# Editing a minibinder against a Streptomyces helicase-associated protein

The target is a helicase-associated domain-containing protein from Streptomyces, possibly a single domain of it.

Target sequence: MRAGPRLEPAAEDEKPKPRTSQADKWAANLAAARQFYEREGHLRVPRKHIERIVGEDQEERELRLGAWIGNQGSRAATLSPERAEQLSAIGMRWT

Starting binder sequence: LSPDTAFDGLDDYQEYLSDRDFKTIDNLMIEVAKRGHGERMYRELRRIFSQNMGNFPLYAQRIIRRLLVRLRRALEEDLRRRAAAQ

Backbone model:
Amino acid sequence: MRAGPRLEPAAEDEKPKPRTSQADKWAANLAAARQFYEREGHLRVPRKHIERIVGEDQEERELRLGAWIGNQGSRAATLSPERAEQLSAIGMRWT
Amino acid sequence: LSPDTAFDGLDDYQEYLSDRDFKTIDNLMIEVAKRGHGERMYRELRRIFSQNMGNFPLYAQRIIRRLLVRLRRALEEDLRRRAAAQ
Repeated sequence: MRAGPRLEPAAEDEKPKPRTSQADKWAANLAAARQFYEREGHLRVPRKHIERIVGEDQEERELRLGAWIGNQGSRAATLSPERAEQLSAIGMRWT
Repeated sequence: LSPDTAFDGLDDYQEYLSDRDFKTIDNLMIEVAKRGHGERMYRELRRIFSQNMGNFPLYAQRIIRRLLVRLRRALEEDLRRRAAAQ
């Protein structure tokens, strides 16, 4: 029995990869921010700063943490309470 | 399309946009989060992304096109909900 076939071959139908791996963009940037905070004691990240994190597969990822932190600050009103708390817990200042 | 996730990935495009264009896009996305979708906001986002599409790497072009499709669908869904409430 075949149900709900696609009209077009738009997406890859290969074996699924974990959707919640280190590649989740929010989680990756939050991890970079936490790493910076634990190292530096604050989250005043220079705008151009790039932070490197190491994933489960030992793959290094370079994240533009300075820009990302600044962008979260400018969007503070749009963040869910949960996301805002995650950043507050690691030293984010909202002004 | 939730306001929280509307910004996921947007920051990856920042390096391919002028500061002015990025700020314009960011402000439009904030307005989407506050007031929902509007035809004017969709047209402005489509315009800015289309004008800069050649500056993005191919993987980003694909992601941006999918973003625009999702925004259009959200706009159409909002219009349907308003019509159904009549």

All structures and binding outcomes here are computed predictions, not measurements.

## The binder's three helices

Step 1. How does A33N, in binder helix 2, affect binding strength?

Result: Predicted binding strength decreases. A small methyl group gives way to a polar amide that suits helices less well. Neither version can be placed reliably on the target, so contacts offer no explanation. The starting design remains the reference, the best so far, on which each edit is made.

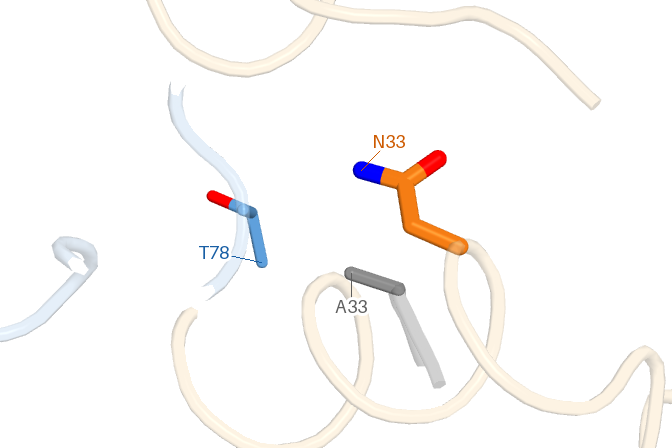
Close-up of A33N with target Thr78, showing the old side chain in gray, the new one in orange and target residues in blue. The close-ups each come from a single predicted structure, whose polar contacts are dashed; the text goes by what most predictions agree on, which may be fewer bonds.

Step 2. Do D26Q in helix 2 and Q51R in helix 3 make the binder less effective?

Result: No, it is predicted to be about equally effective. Removing a negative charge and adding a positive one leaves the binding pose uncertain, and neither edit is kept.

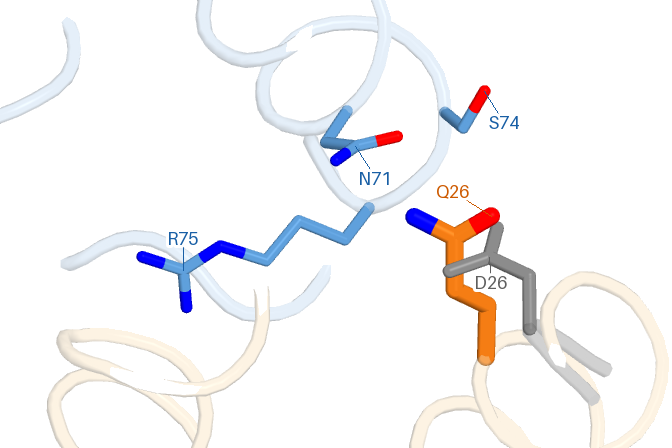
D26Q with target Asn71, Ser74 and Arg75.

Step 3. Could D4W in helix 1, together with F22T in helix 2, boost affinity?

Result: No, predicted affinity falls. An acid becomes a bulky aromatic, and an aromatic becomes small and polar. Either could be responsible.

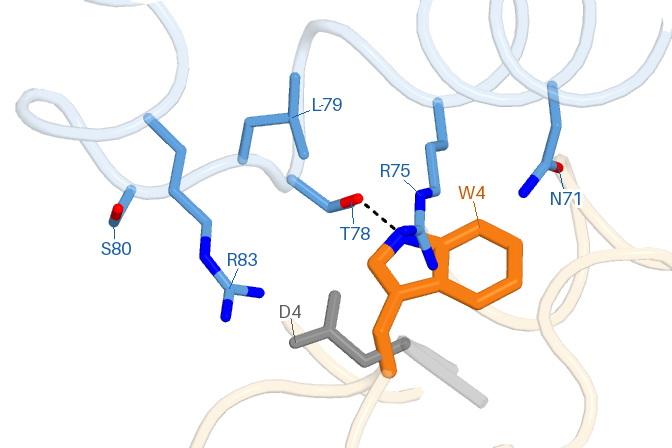
D4W with target residues including Arg75, Ser80 and Arg83.

Step 4. What impact does F22V have by itself?

Result: Computed binding weakens. Valine keeps this helix 2 position hydrophobic but is smaller and favors helices less. The pose is too uncertain to show which matters.

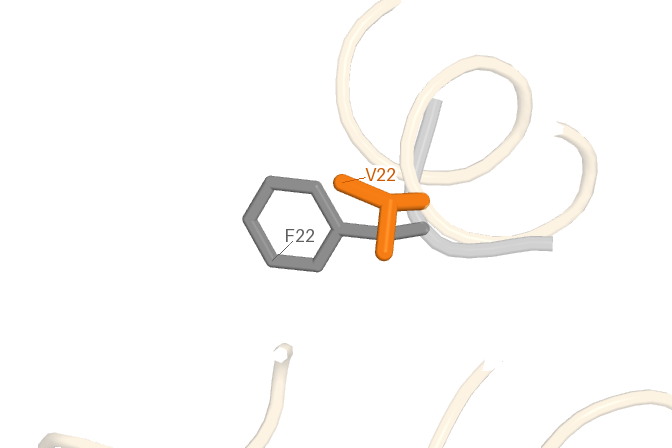
F22V, with the old binder laid onto the new pose and no target residue close enough to draw.

Step 5. Does D11H, in helix 1, make the binder less effective?

Result: Yes, it is modelled as less effective. A short acid becomes a larger, mostly neutral ring, with no dependable contacts to explain the loss.

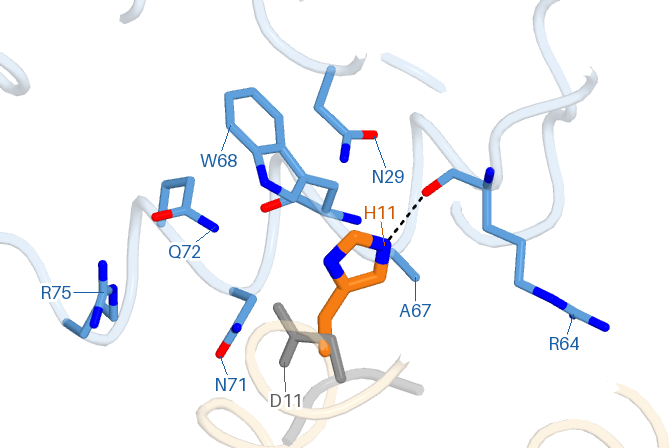
D11H with target residues including Arg64, Trp68 and Asn71.

Step 6. Could G9A and L10E, neighbors in helix 1, strengthen binding?

Result: No, they are expected to reduce it. Alanine usually steadies a helix better than glycine, so replacing hydrophobic Leu10 with a charge may be the cost, though the edits are not tested separately.

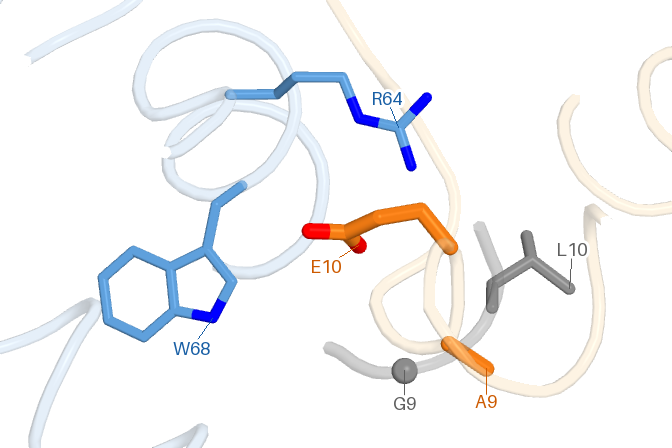
G9A and L10E with target Arg64 and Trp68, the old binder laid onto the new pose.

Step 7. How does F22L change binding strength?

Result: Predicted strength decreases. Leucine is hydrophobic and suits helices, yet it also falls short of phenylalanine. The ring's size or flat shape may matter, although the pose remains unresolved.

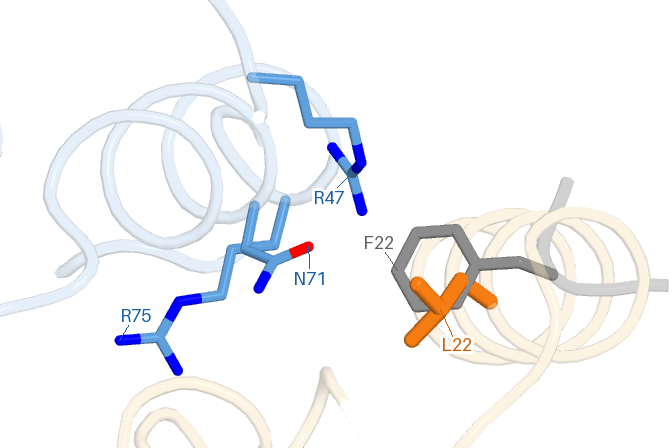
F22L with target Arg47, Asn71 and Arg75.

Step 8. Does I30V, in helix 2, leave the binder less effective?

Result: Yes, according to the prediction. Valine is just one carbon smaller, which hints that bulk is useful here, but no reliable contact confirms this.

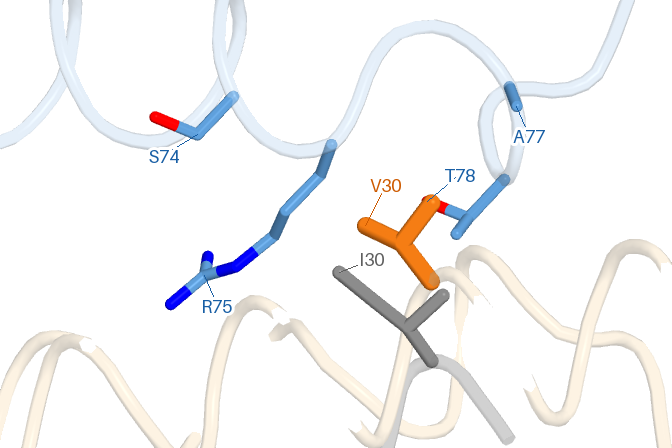
I30V with target Ser74, Arg75, Ala77 and Thr78.

Step 9. Could D11G and D12S raise affinity?

Result: No, computed affinity drops. Helix 1 loses two negative charges and gains a flexible glycine. Without a settled pose, charge and helix stability are both possible explanations.

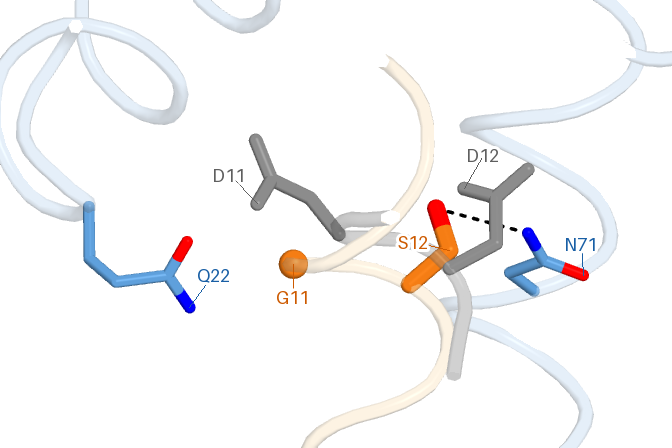
D11G and D12S with target Gln22 and Asn71, the old binder laid onto the new pose.

## Binder positions 26 and 48

Step 10. What is the impact of D26N?

Result: Predicted binding is essentially unaffected. Asparagine keeps aspartate's size and removes its charge, which is not enough to settle the pose. The starting design is still the reference.

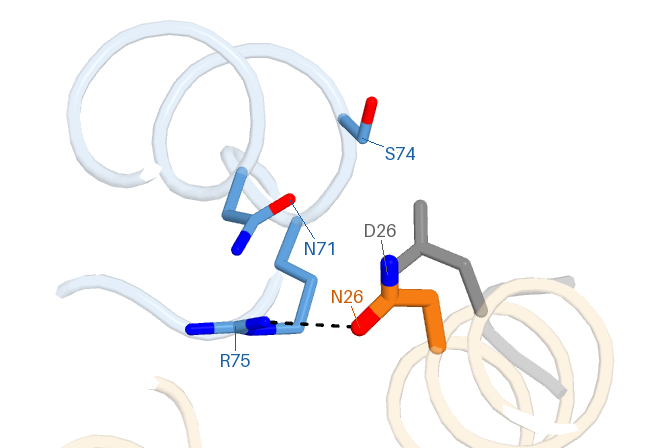
D26N with target Asn71, Ser74 and Arg75.

Step 11. Does D26Q, paired with I48T in helix 3, make the binder less effective?

Result: No, it is predicted to be far more effective. A confident pose appears, in which binder Gln26 hydrogen-bonds to target Asn71, a natural pairing of two amides. Thr48 makes no lasting contact with the target and may act through the binder's own packing.

D26Q brought no gain alongside Q51R, and I48T is not tested alone, so the credit belongs to the pair. Both edits carry forward in the new reference.

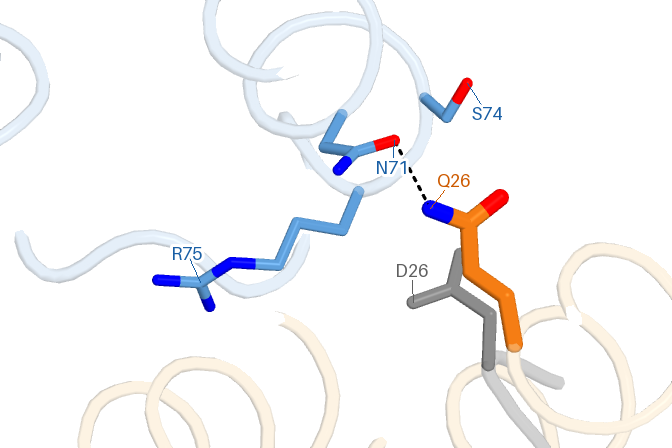
D26Q with target Asn71, Ser74 and Arg75.

## Helices 1 and 2 and the target surface

Step 12. Could D4A and F7M, both in helix 1, boost affinity?

Result: No, predicted affinity falls sharply. In the reference, binder Asp4 forms salt bridges with target Arg75 and Arg83, rests against Arg83, and hydrogen-bonds to the side chain and backbone of Ser80, in a target loop. Binder Phe7 lies against Arg75.

Alanine cannot make those polar bonds, and methionine lacks a flat ring. The pose becomes uncertain again, though the loss cannot be divided between the edits.

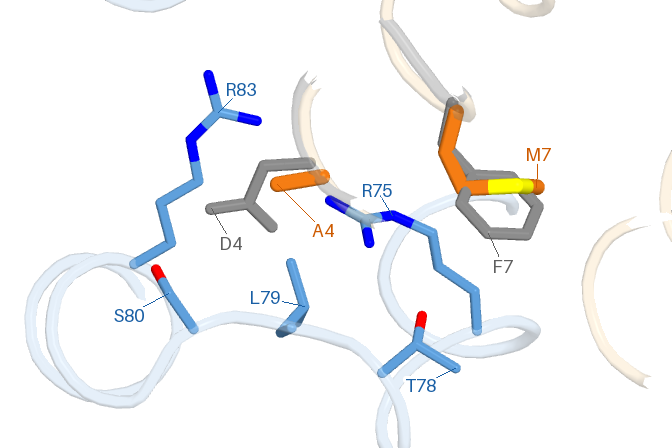
D4A and F7M with target residues including Arg75, Ser80 and Arg83, the variant laid onto the earlier design's pose.

Step 13. How does D19E, in helix 2, affect binding strength?

Result: Computed strength stays about level. The charge is unchanged and neither side chain steadily touches the target, so the extra carbon probably matters little. The edit is not kept.

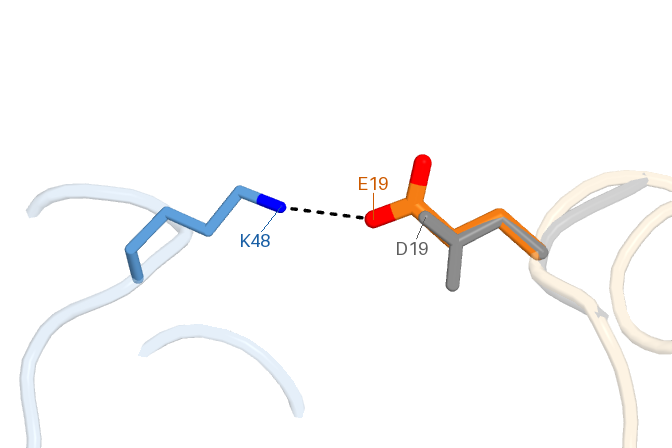
D19E with target Lys48, the old binder laid onto the new pose.

Step 14. Does F22N make the binder less effective?

Result: Yes, it is predicted to be much less effective. Binder Phe22 rests against target Asn71, whereas Asn22 holds no steady contact. The pose shifts, and binder Gln26 now packs against Asn71 without making up the loss. Together with the valine and leucine results, this suggests that the position needs a broad aromatic face.

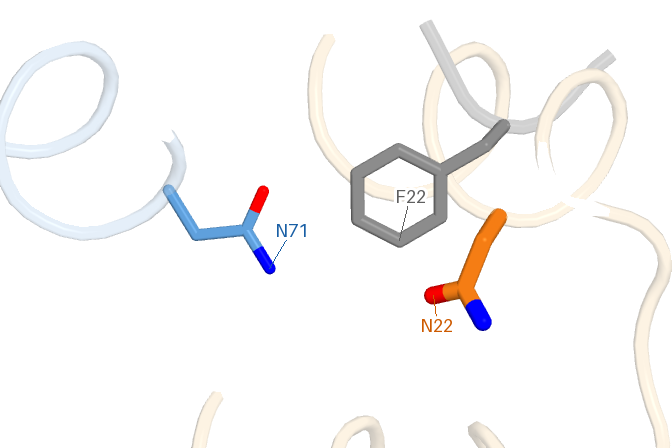
F22N with target Asn71.

Step 15. Could I30D improve binding?

Result: No, modelled binding is far weaker. Binder Ile30 packs against target Arg75, while Asp30 hydrogen-bonds to target Thr78 instead. An acid might seem a good partner for arginine, but no salt bridge appears. As valine also falls short, a full-sized nonpolar side chain against Arg75 seems more valuable than the new bond.

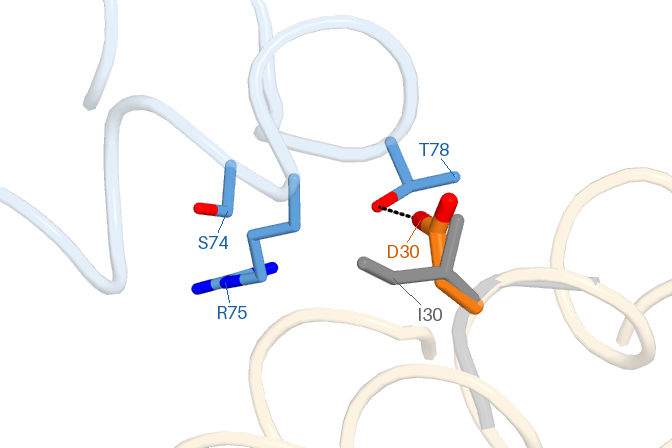
I30D with target Ser74, Arg75 and Thr78, the old binder laid onto the new pose.

## The loop after helix 2, and helix 1

Step 16. What is the impact of G36L, in a binder loop?

Result: Predicted binding strength increases. Neither residue has a stable contact with the target, so direct contacts do not explain the gain. The pose shifts, perhaps because leucine restricts the loop and changes how the helices sit. G36L joins D26Q and I48T in the reference.

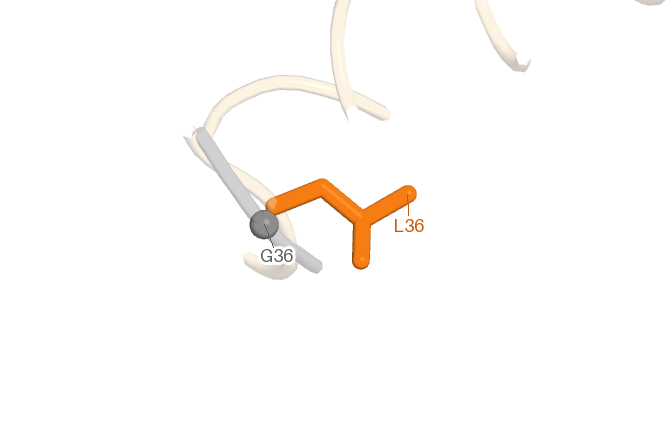
G36L, with the old binder laid onto the new pose and no target residue close enough to draw.

Step 17. Do D4K and Q14N, both in helix 1, make the binder less effective?

Result: Yes, far less effective in the prediction. In the reference, binder Asp4 bonds to target Arg75, Ser80 and Arg83, and binder Gln14 hydrogen-bonds to target Asn71. Lysine would bring a positive charge to two arginines, and the shorter asparagine may not reach Asn71. Either could explain why the variant has no reliable pose.

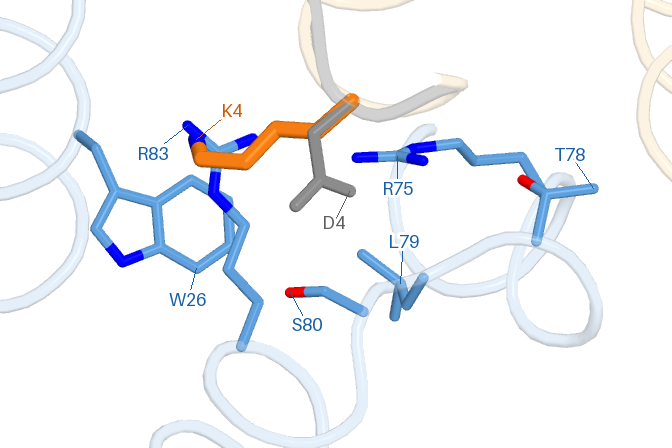
D4K with target residues including Arg75, Ser80 and Arg83, the variant laid onto the earlier design's pose.

## The complex as a whole

The best design is that of step 16, carrying D26Q, G36L and I48T. It is predicted to bind far better than the start, with a confidently modelled interface.

Final binder sequence: LSPDTAFDGLDDYQEYLSDRDFKTIQNLMIEVAKRLHGERMYRELRRTFSQNMGNFPLYAQRIIRRLLVRLRRALEEDLRRRAAAQ

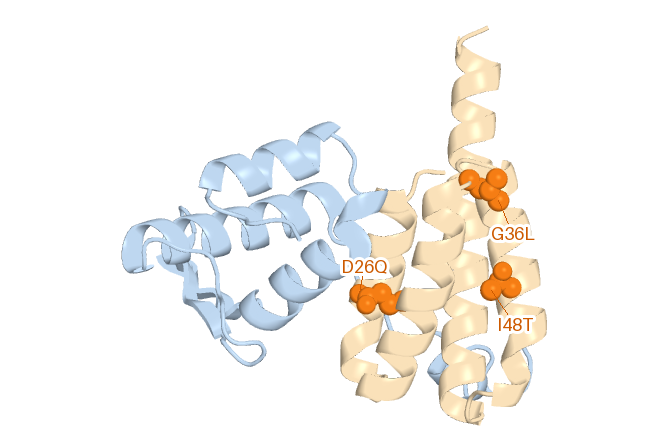
The final complex, with the target pale blue, the binder pale orange and side chains that differ from the start as orange spheres.

## What does this target want from a binder?

The predictions favor acids on binder helix 1 facing the target's basic residues. Asp4 pairs with Arg75 and Arg83 and bonds to Ser80, Asp8 pairs with Arg83, Asp12 with Lys25, and Glu15 with Arg64. Asp8 and Asp12 also contact target Gln22.

Along the target helix bearing Asn71, Arg75 and Thr78, they favor close packing. Binder Phe22 and Asp11 lie against Asn71, Phe7 and Ile30 against Arg75, and Pro3, Phe7 and Ala33 against Thr78. Elsewhere, binder Tyr16 rests on target Lys15. Polar side chains add hydrogen bonds, from binder Gln14 to Asn71 and from Lys23 to Ser74.

The models also favor keeping Gln26 with Thr48, plus Leu36. None is among the final design's steady contacts, not even Gln26 with its earlier bond to Asn71, so their benefit may be indirect.

The predictions argue against losing the ring at binder position 22, shrinking or charging Ile30, and placing asparagine at 33 or histidine at 11. Replacing Asp4 also looks costly, although every such edit comes with a second change.